The target was a DUF1795 domain-containing protein from Eubacteriales.

Target sequence: MFRFNRGNLAEQDFHQPNHLQKIVSEEYHLIPFQVYGVSILHPDTWQIYVNPSKSFAFHDGFAKIDRSADKHSPDQASLSLRWAKLKKETTIDEYMQEIQVQYKRKQKKNRKDRFEIVSIEPVDGLPHKAYLMHSSIRANHSVYRSFGKEETILSLQLTTYCDVTKRLVIASIASTPEDFKQKEEMYKKILFSLTCH

Starting nanobody, numbered sequentially: QVQLVESGGGLVQAGGSLRLSCAASGILFPLYEMAWYRQDPGKQRALVARIFFAGDTDYDDSVKGRFTISRDNAKNTVHLQMNSLKPEDTAVYYCNADFFDRIFDYWGQGTQVTVSS

Predicted structure:
Amino acid sequence: MFRFNRGNLAEQDFHQPNHLQKIVSEEYHLIPFQVYGVSILHPDTWQIYVNPSKSFAFHDGFAKIDRSADKHSPDQASLSLRWAKLKKETTIDEYMQEIQVQYKRKQKKNRKDRFEIVSIEPVDGLPHKAYLMHSSIRANHSVYRSFGKEETILSLQLTTYCDVTKRLVIASIASTPEDFKQKEEMYKKILFSLTCH
Amino acid sequence: QVQLVESGGGLVQAGGSLRLSCAASGILFPLYEMAWYRQDPGKQRALVARIFFAGDTDYDDSVKGRFTISRDNAKNTVHLQMNSLKPEDTAVYYCNADFFDRIFDYWGQGTQVTVSS
Repeated sequence: MFRFNRGNLAEQDFHQPNHLQKIVSEEYHLIPFQVYGVSILHPDTWQIYVNPSKSFAFHDGFAKIDRSADKHSPDQASLSLRWAKLKKETTIDEYMQEIQVQYKRKQKKNRKDRFEIVSIEPVDGLPHKAYLMHSSIRANHSVYRSFGKEETILSLQLTTYCDVTKRLVIASIASTPEDFKQKEEMYKKILFSLTCH
Repeated sequence: QVQLVESGGGLVQAGGSLRLSCAASGILFPLYEMAWYRQDPGKQRALVARIFFAGDTDYDDSVKGRFTISRDNAKNTVHLQMNSLKPEDTAVYYCNADFFDRIFDYWGQGTQVTVSS
């Protein structure tokens, strides 16, 4: 079992009025995105992207909701929302176990790419079985979308199984370590707003 | 220890059919997006067809209506039924298994498909 406690102990320049006002404004303007019974809050300044060439239906689909900034902005973030009907021969526990098995294999084979599961914890108090995973991925050449500064990507992922719709529903936020130092509590609020029916 | 083994390639006349198969081991197969890619000499691999673990499918426009991807989770296999083959379908075809948004993906060695006029 992996466990990691991250305190929000940011010692940023919160004494500067403009910096504090900017952070508070972005964090408090959360609005819903809803499709086929799946819903999640997101900042109203982020752009919604749906790939028209990919299935976007009740049984399988995705949406991407990104911070609207050019590639020179120091703070990029991406919210991914995915859903897929889980066939009866597989379970959410098997999904989470496969992630762990394959991460361990990657760690053994590739010293230049650092793949780390920081923690996986079951989430209590939600209406459906769920897991919260913290992970860190450092790749030399863009396994993920480029964020303009570092190849290190942190990810906070909520994976849930909806027993009403029989769907695995996955929400994840990926961003830089610096962005997570400032905004992790807002990102948790976004992820925990997920509803799946 | 992850292996993807393709079979079913070969030489066929235009208008004919082939069925490609890919057998997977070392993965929890039902959770993987499976796909067939093709590669022409000197070019990058291009998607031909994919099947998501929920069963939805996606095809390159050039093969829609002629090719069908399917999977058998009990046998850990994915298939590409290739009908009405054309000489431009000649390529090396690769099986691909993708898990967790391309963080974990695997490739077969490829199988040659040659369509003569």

All structures and outcomes here were computed, not measured.

## Mutant 1: L31N and F53T

L31N with F53T was predicted to render the starting nanobody far less potent at binding the target. In CDR1, L31 had rested against target T90, Y95 and E98, while F53 in CDR2 had touched target A84. Both swaps replaced hydrophobic side chains with polar ones, but the mutant could not be placed reliably, and neither could be blamed alone. The starting design remained the template.

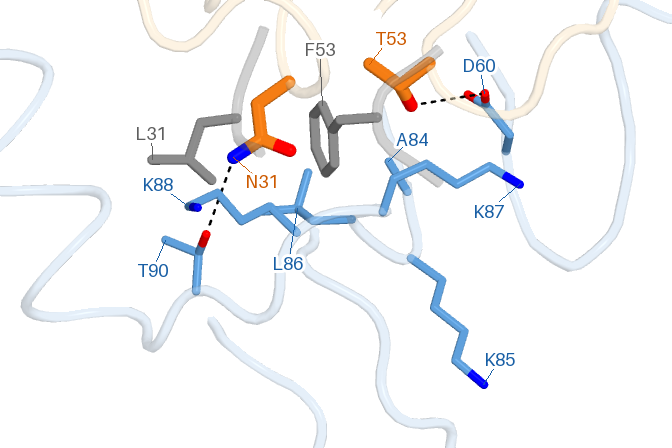
L31N and F53T near target A84, L86 and T90, with old side chains gray, new ones orange and target residues blue. Each close-up shows one of several predicted models, with close polar atoms joined by dashes; the text goes by what most predictions agree on, which may be fewer bonds.

## Mutant 2: I103W and F104L

Together, I103W and F104L in CDR3 made for a far worse predicted binder. The tryptophan kept target I137 but traded target F115 for Y103, and the leucine retained target Q102, Y103 and K106. Binder F100 lost target I99 and M133 and met R82, suggesting that the redistributed bulk had shifted the loop.

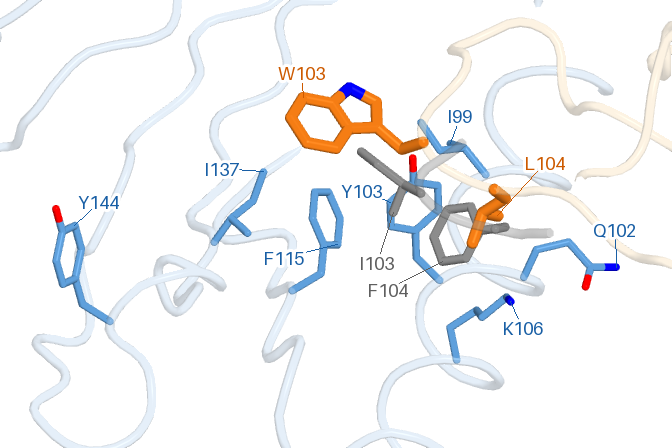
I103W and F104L among target Q102, Y103, K106, F115 and I137.

## Mutant 3: F52D

For predicted binding, F52D was highly detrimental. The CDR2 ring had lain against target K54 and D60. Aspartate gave up that packing and put a negative charge beside target D60, a likely source of repulsion. The salt bridge from binder D101 to target R82 also disappeared.

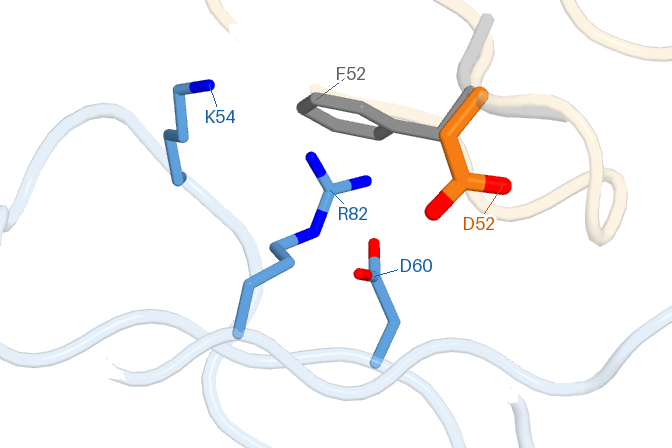
F52D beside target K54, D60 and R82.

## Mutant 4: Y106H

Y106H rendered the modelled binder much less potent. This CDR3 tyrosine had both packed against target Q102 and hydrogen-bonded to it. Histidine kept only the bond, so the larger ring's packing probably mattered.

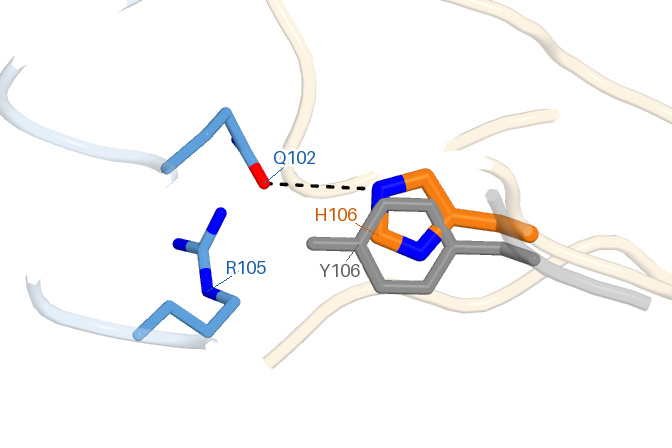
Y106H next to target Q102 and R105.

## Mutant 5: F100N and D105R

F100N and D105R, both in CDR3, made for a better predicted binder, which became the template. F100 had sat against target I99, M133 and Q157. Asparagine kept the I99 contact and hydrogen-bonded to target Y95, while binder D101 gained target F62 and lost its salt bridge. Binder position 105 had no stable contact before or after. The new hydrogen bond was a plausible cause, but the swaps were never separated.

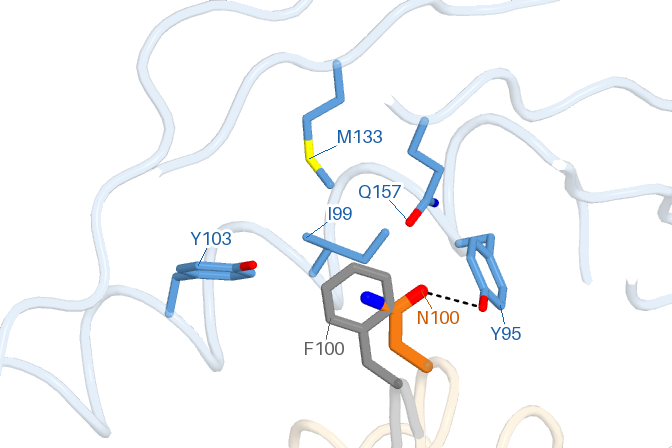
F100N among target Y95, I99, M133 and Q157.

## Mutant 6: Y32G and F52R

Pairing Y32G with F52R was severely detrimental to computed binding. Y32 in CDR1 had packed against and hydrogen-bonded to target E98, and F52 had covered target K54 and D60. No dependable pose emerged to show whether arginine could pair with D60. Losing two aromatic contacts at once may have been too costly.

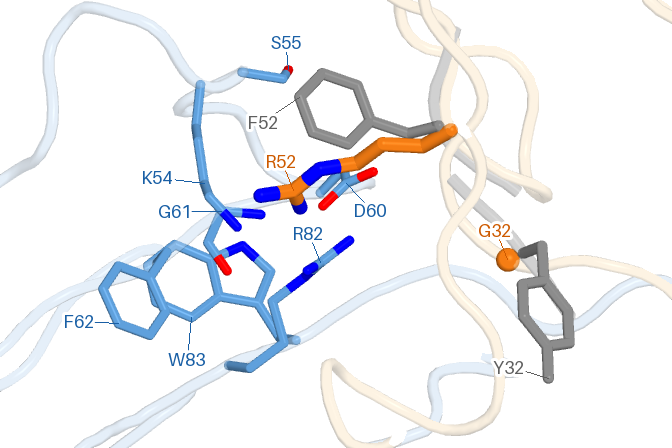
Y32G and F52R laid onto the template's pose, with target K54, D60 and R82.

## Mutant 7: P30S and A54G

P30S with A54G left predicted potency about the same, and neither was adopted here. In CDR1, serine replaced proline's packing against target T90 with a hydrogen bond. In CDR2, alanine had leaned on target K85, whereas glycine only grazed K85 and K87. Framework N73 also lost its bond to target E89, so gains and losses may have cancelled.

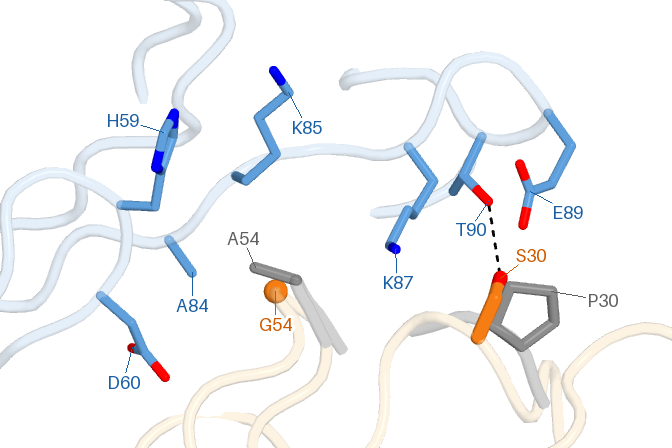
P30S and A54G near target K85, K87, E89 and T90.

## Mutant 8: D56F and F99I

Against the target, D56F with F99I made for a much poorer binder in the prediction. D56F removed a CDR2 charge from beside target D60 and packed against H59 instead, which looked chemically reasonable. In CDR3, F99 had spanned target Y95, E98 and I99, and isoleucine lost E98. A branched side chain may have covered that helix less well, though either swap could have been responsible.

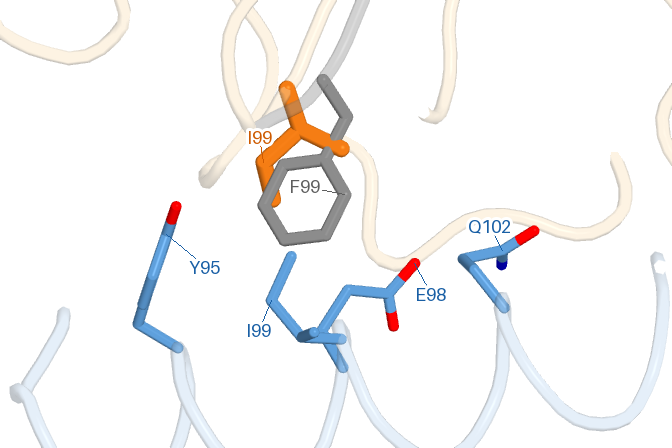
F99I against target Y95, E98, I99 and Q102.

## Mutant 9: L31I and F104P

L31I with F104P was predicted to be strongly detrimental. Binder L31 had contacted target T90 and Y95, and F104 had lain along target Q102, Y103 and K106. Proline removed the ring and may have distorted the CDR3 backbone, but the mutant's placement was too uncertain to confirm this or to clear L31I.

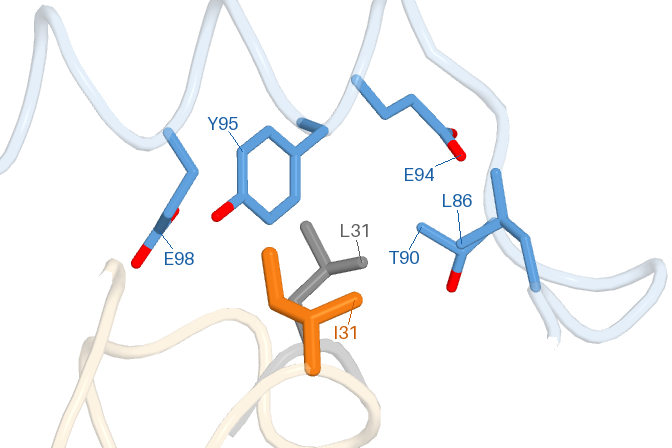
L31I near target L86, T90 and Y95.

## Mutant 10: D101L

D101L rendered the binder more potent in the prediction and was carried forward. In the template, this CDR3 aspartate had touched only target F62, its salt bridge to R82 already gone. Leucine reached target F62, S80, R82 and I170. The partly hydrophobic site apparently preferred nonpolar bulk to an unpaired charge.

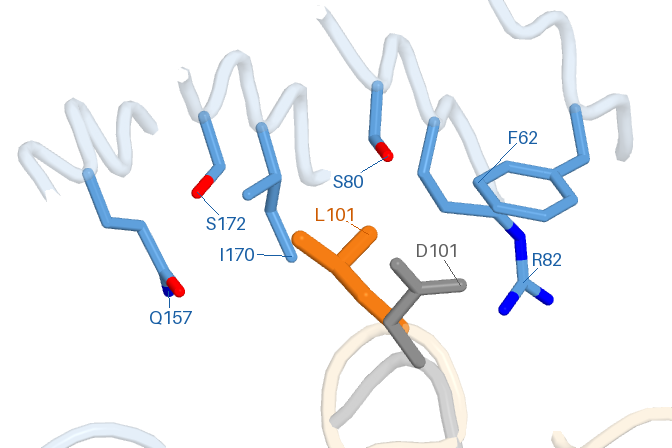
D101L among target F62, S80, R82 and I170.

## Mutant 11: G26L and D58P

G26L and D58P made for a far weaker modelled binder. The CDR1 glycine's backbone hydrogen bonds to target Q102 and R105 vanished, as did the one from binder L28 to target E98. In CDR2, proline packed against target K54 and S55 but lacked aspartate's bond to the K54 backbone. Lost hydrogen bonds in either loop could have explained the drop.

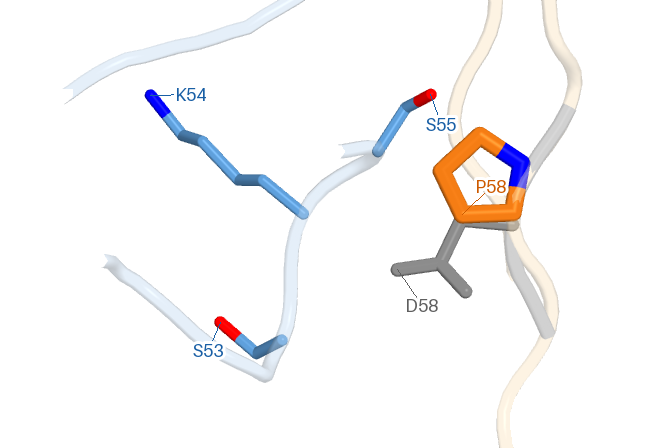
D58P beside target S53, K54 and S55.

## Mutant 12: I27Q

For expected binding, I27Q was very detrimental. I27 had only brushed target E98 and Q102, and glutamine made no lasting contact. Yet its neighbours G26 and L28 lost their backbone bonds to target E98, Q102 and R105. The isoleucine probably helped hold CDR1 in shape, a role its direct contacts understated.

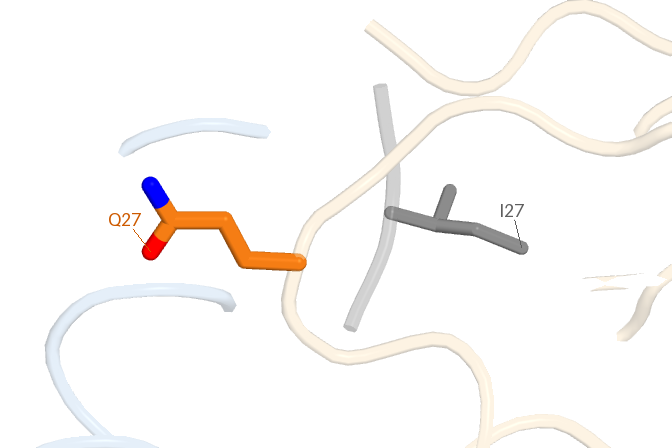
I27Q with the template laid onto the mutant's pose and no target residue close enough to draw.

## Mutant 13: L31H and A54E

L31H with A54E was computed to render the binder far less potent. L31 had nestled against target T90 and Y95, and A54 against target K85. Histidine added polarity at a packing site, while glutamate might have paired with the lysine. Without a trustworthy pose, the cause stayed unresolved.

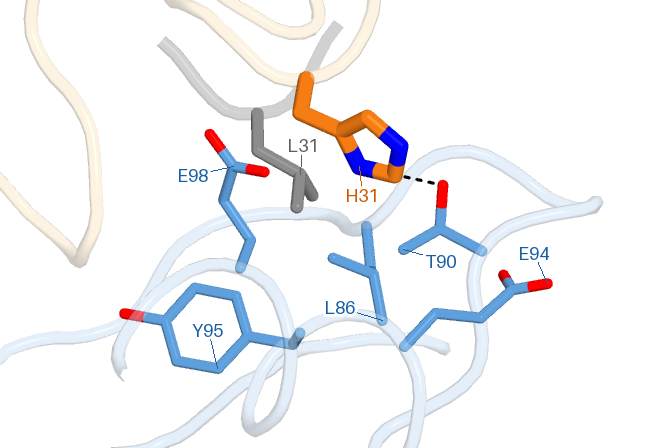
L31H near target T90, E94 and Y95.

## Mutant 14: F52T and F99L

F52T and F99L made for a much worse predicted binder. Threonine kept target D60 but lost S55, leucine still met target Y95, E98 and I99, and binder R50 even gained a salt bridge to target D60. These contacts did not explain so large a decline, although every mutant lacking either ring had fared poorly.

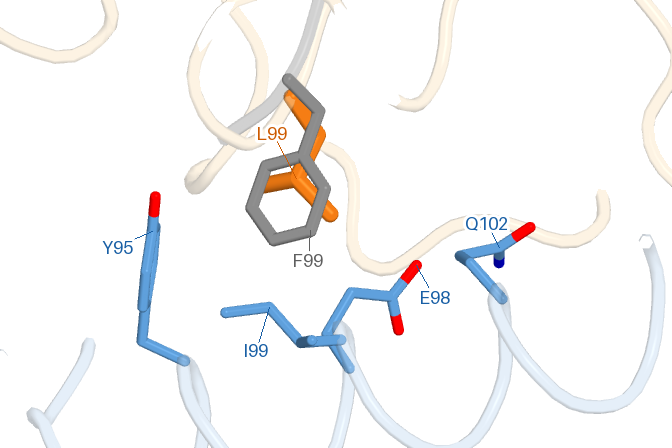
F99L against target Y95, E98 and I99.

## Mutant 15: E33D and A54G

E33D with A54G was beneficial for predicted binding, and both entered the template. The shorter CDR1 acid kept the salt bridge to target R82, despite now lying near target D60. Glycine loosened the contact with target K85, binder F53 gained packing against target R82, and binder D56 no longer sat close to the charge of target D60. A54G had been roughly neutral alongside P30S, which hinted at a role for E33D without isolating it.

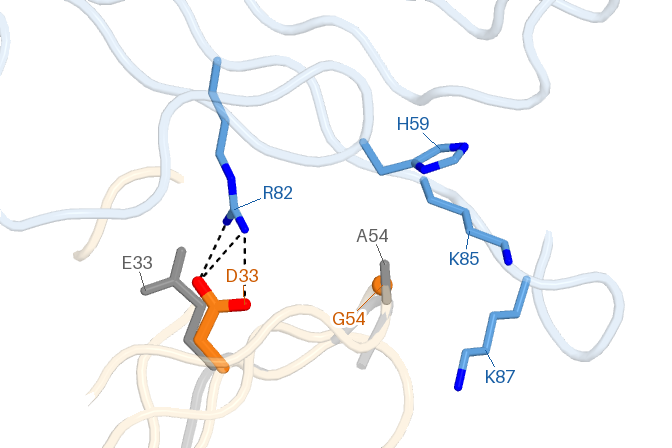
E33D and A54G near target R82, K85 and K87.

## Mutant 16: L31G and D33N

L31G with D33N sharply reduced the binder's predicted potency. Glycine removed the side chain that had met target T90 and Y95, and asparagine removed the charge paired with target R82. Either loss could have mattered, and no reliable complex was obtained.

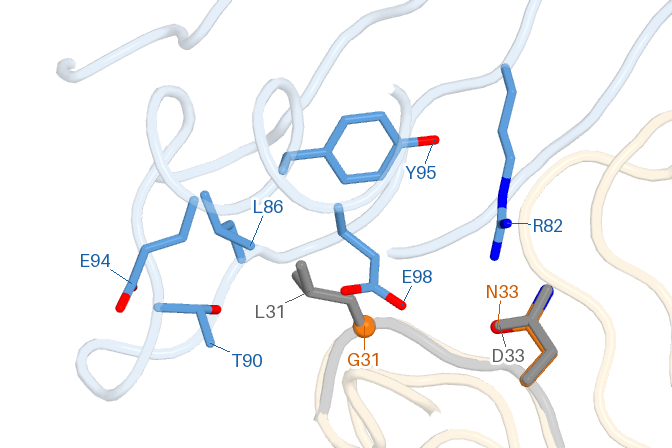
L31G and D33N laid onto the template's pose, with target R82, T90 and Y95.

## Mutant 17: L31F and G54Q

L31F and G54Q made for an essentially unchanged predicted binder, so the template stood. Phenylalanine kept target T90 and Y95 and added L86 and E94. Glutamine, unlike glycine, packed against target D60 and K85 and hydrogen-bonded to D60. These gains may have been offset as binder P30 lost target E89 and T90, and binder F53 lost target L86.

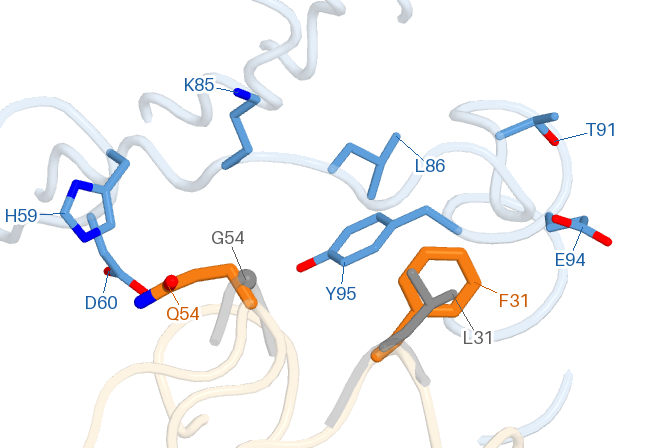
L31F and G54Q among target D60, K85, L86, E94 and Y95.

## The final design and the target's preferences

The best design was mutant 15, carrying E33D, A54G, F100N, D101L and D105R. It was predicted to bind far better than the start, with a confidently modelled interface.

Final sequence: QVQLVESGGGLVQAGGSLRLSCAASGILFPLYDMAWYRQDPGKQRALVARIFFGGDTDYDDSVKGRFTISRDNAKNTVHLQMNSLKPEDTAVYYCNADFNLRIFRYWGQGTQVTVSS

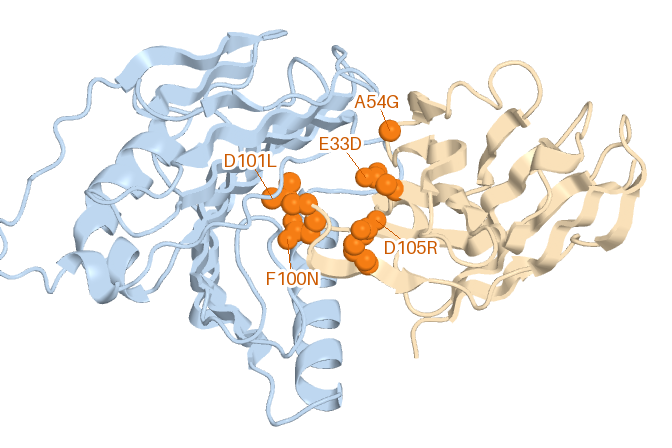
The final complex, with the target pale blue, the binder pale orange and the swapped side chains as orange spheres.

Along the target helix from Y95 to K106, the predictions favored aromatic binder residues: Y32, F99, F104 and Y106, of which only Y106 was tested alone. They also favored keeping G26 and I27, which appeared to support CDR1's backbone hydrogen bonds. A small polar side chain suited binder position 100, where asparagine bonded to target Y95 and Q157.

On the target's strands, the predictions favored a hydrophobic L101 against target F62 and I170, a short acid at binder position 33 paired with target R82, and the F52 ring over target D60. Leucine or phenylalanine appeared acceptable at binder position 31, where other residues occurred only in poorly performing double mutants. Binder positions 30 and 54 seemed more tolerant.

The swaps most clearly disfavored were an acid at binder position 52, glutamine at 27 and histidine at 106. Paired swaps also argued against reshaping binder I103 and F104 or trading interface rings for smaller side chains, even where the same target residues stayed in reach.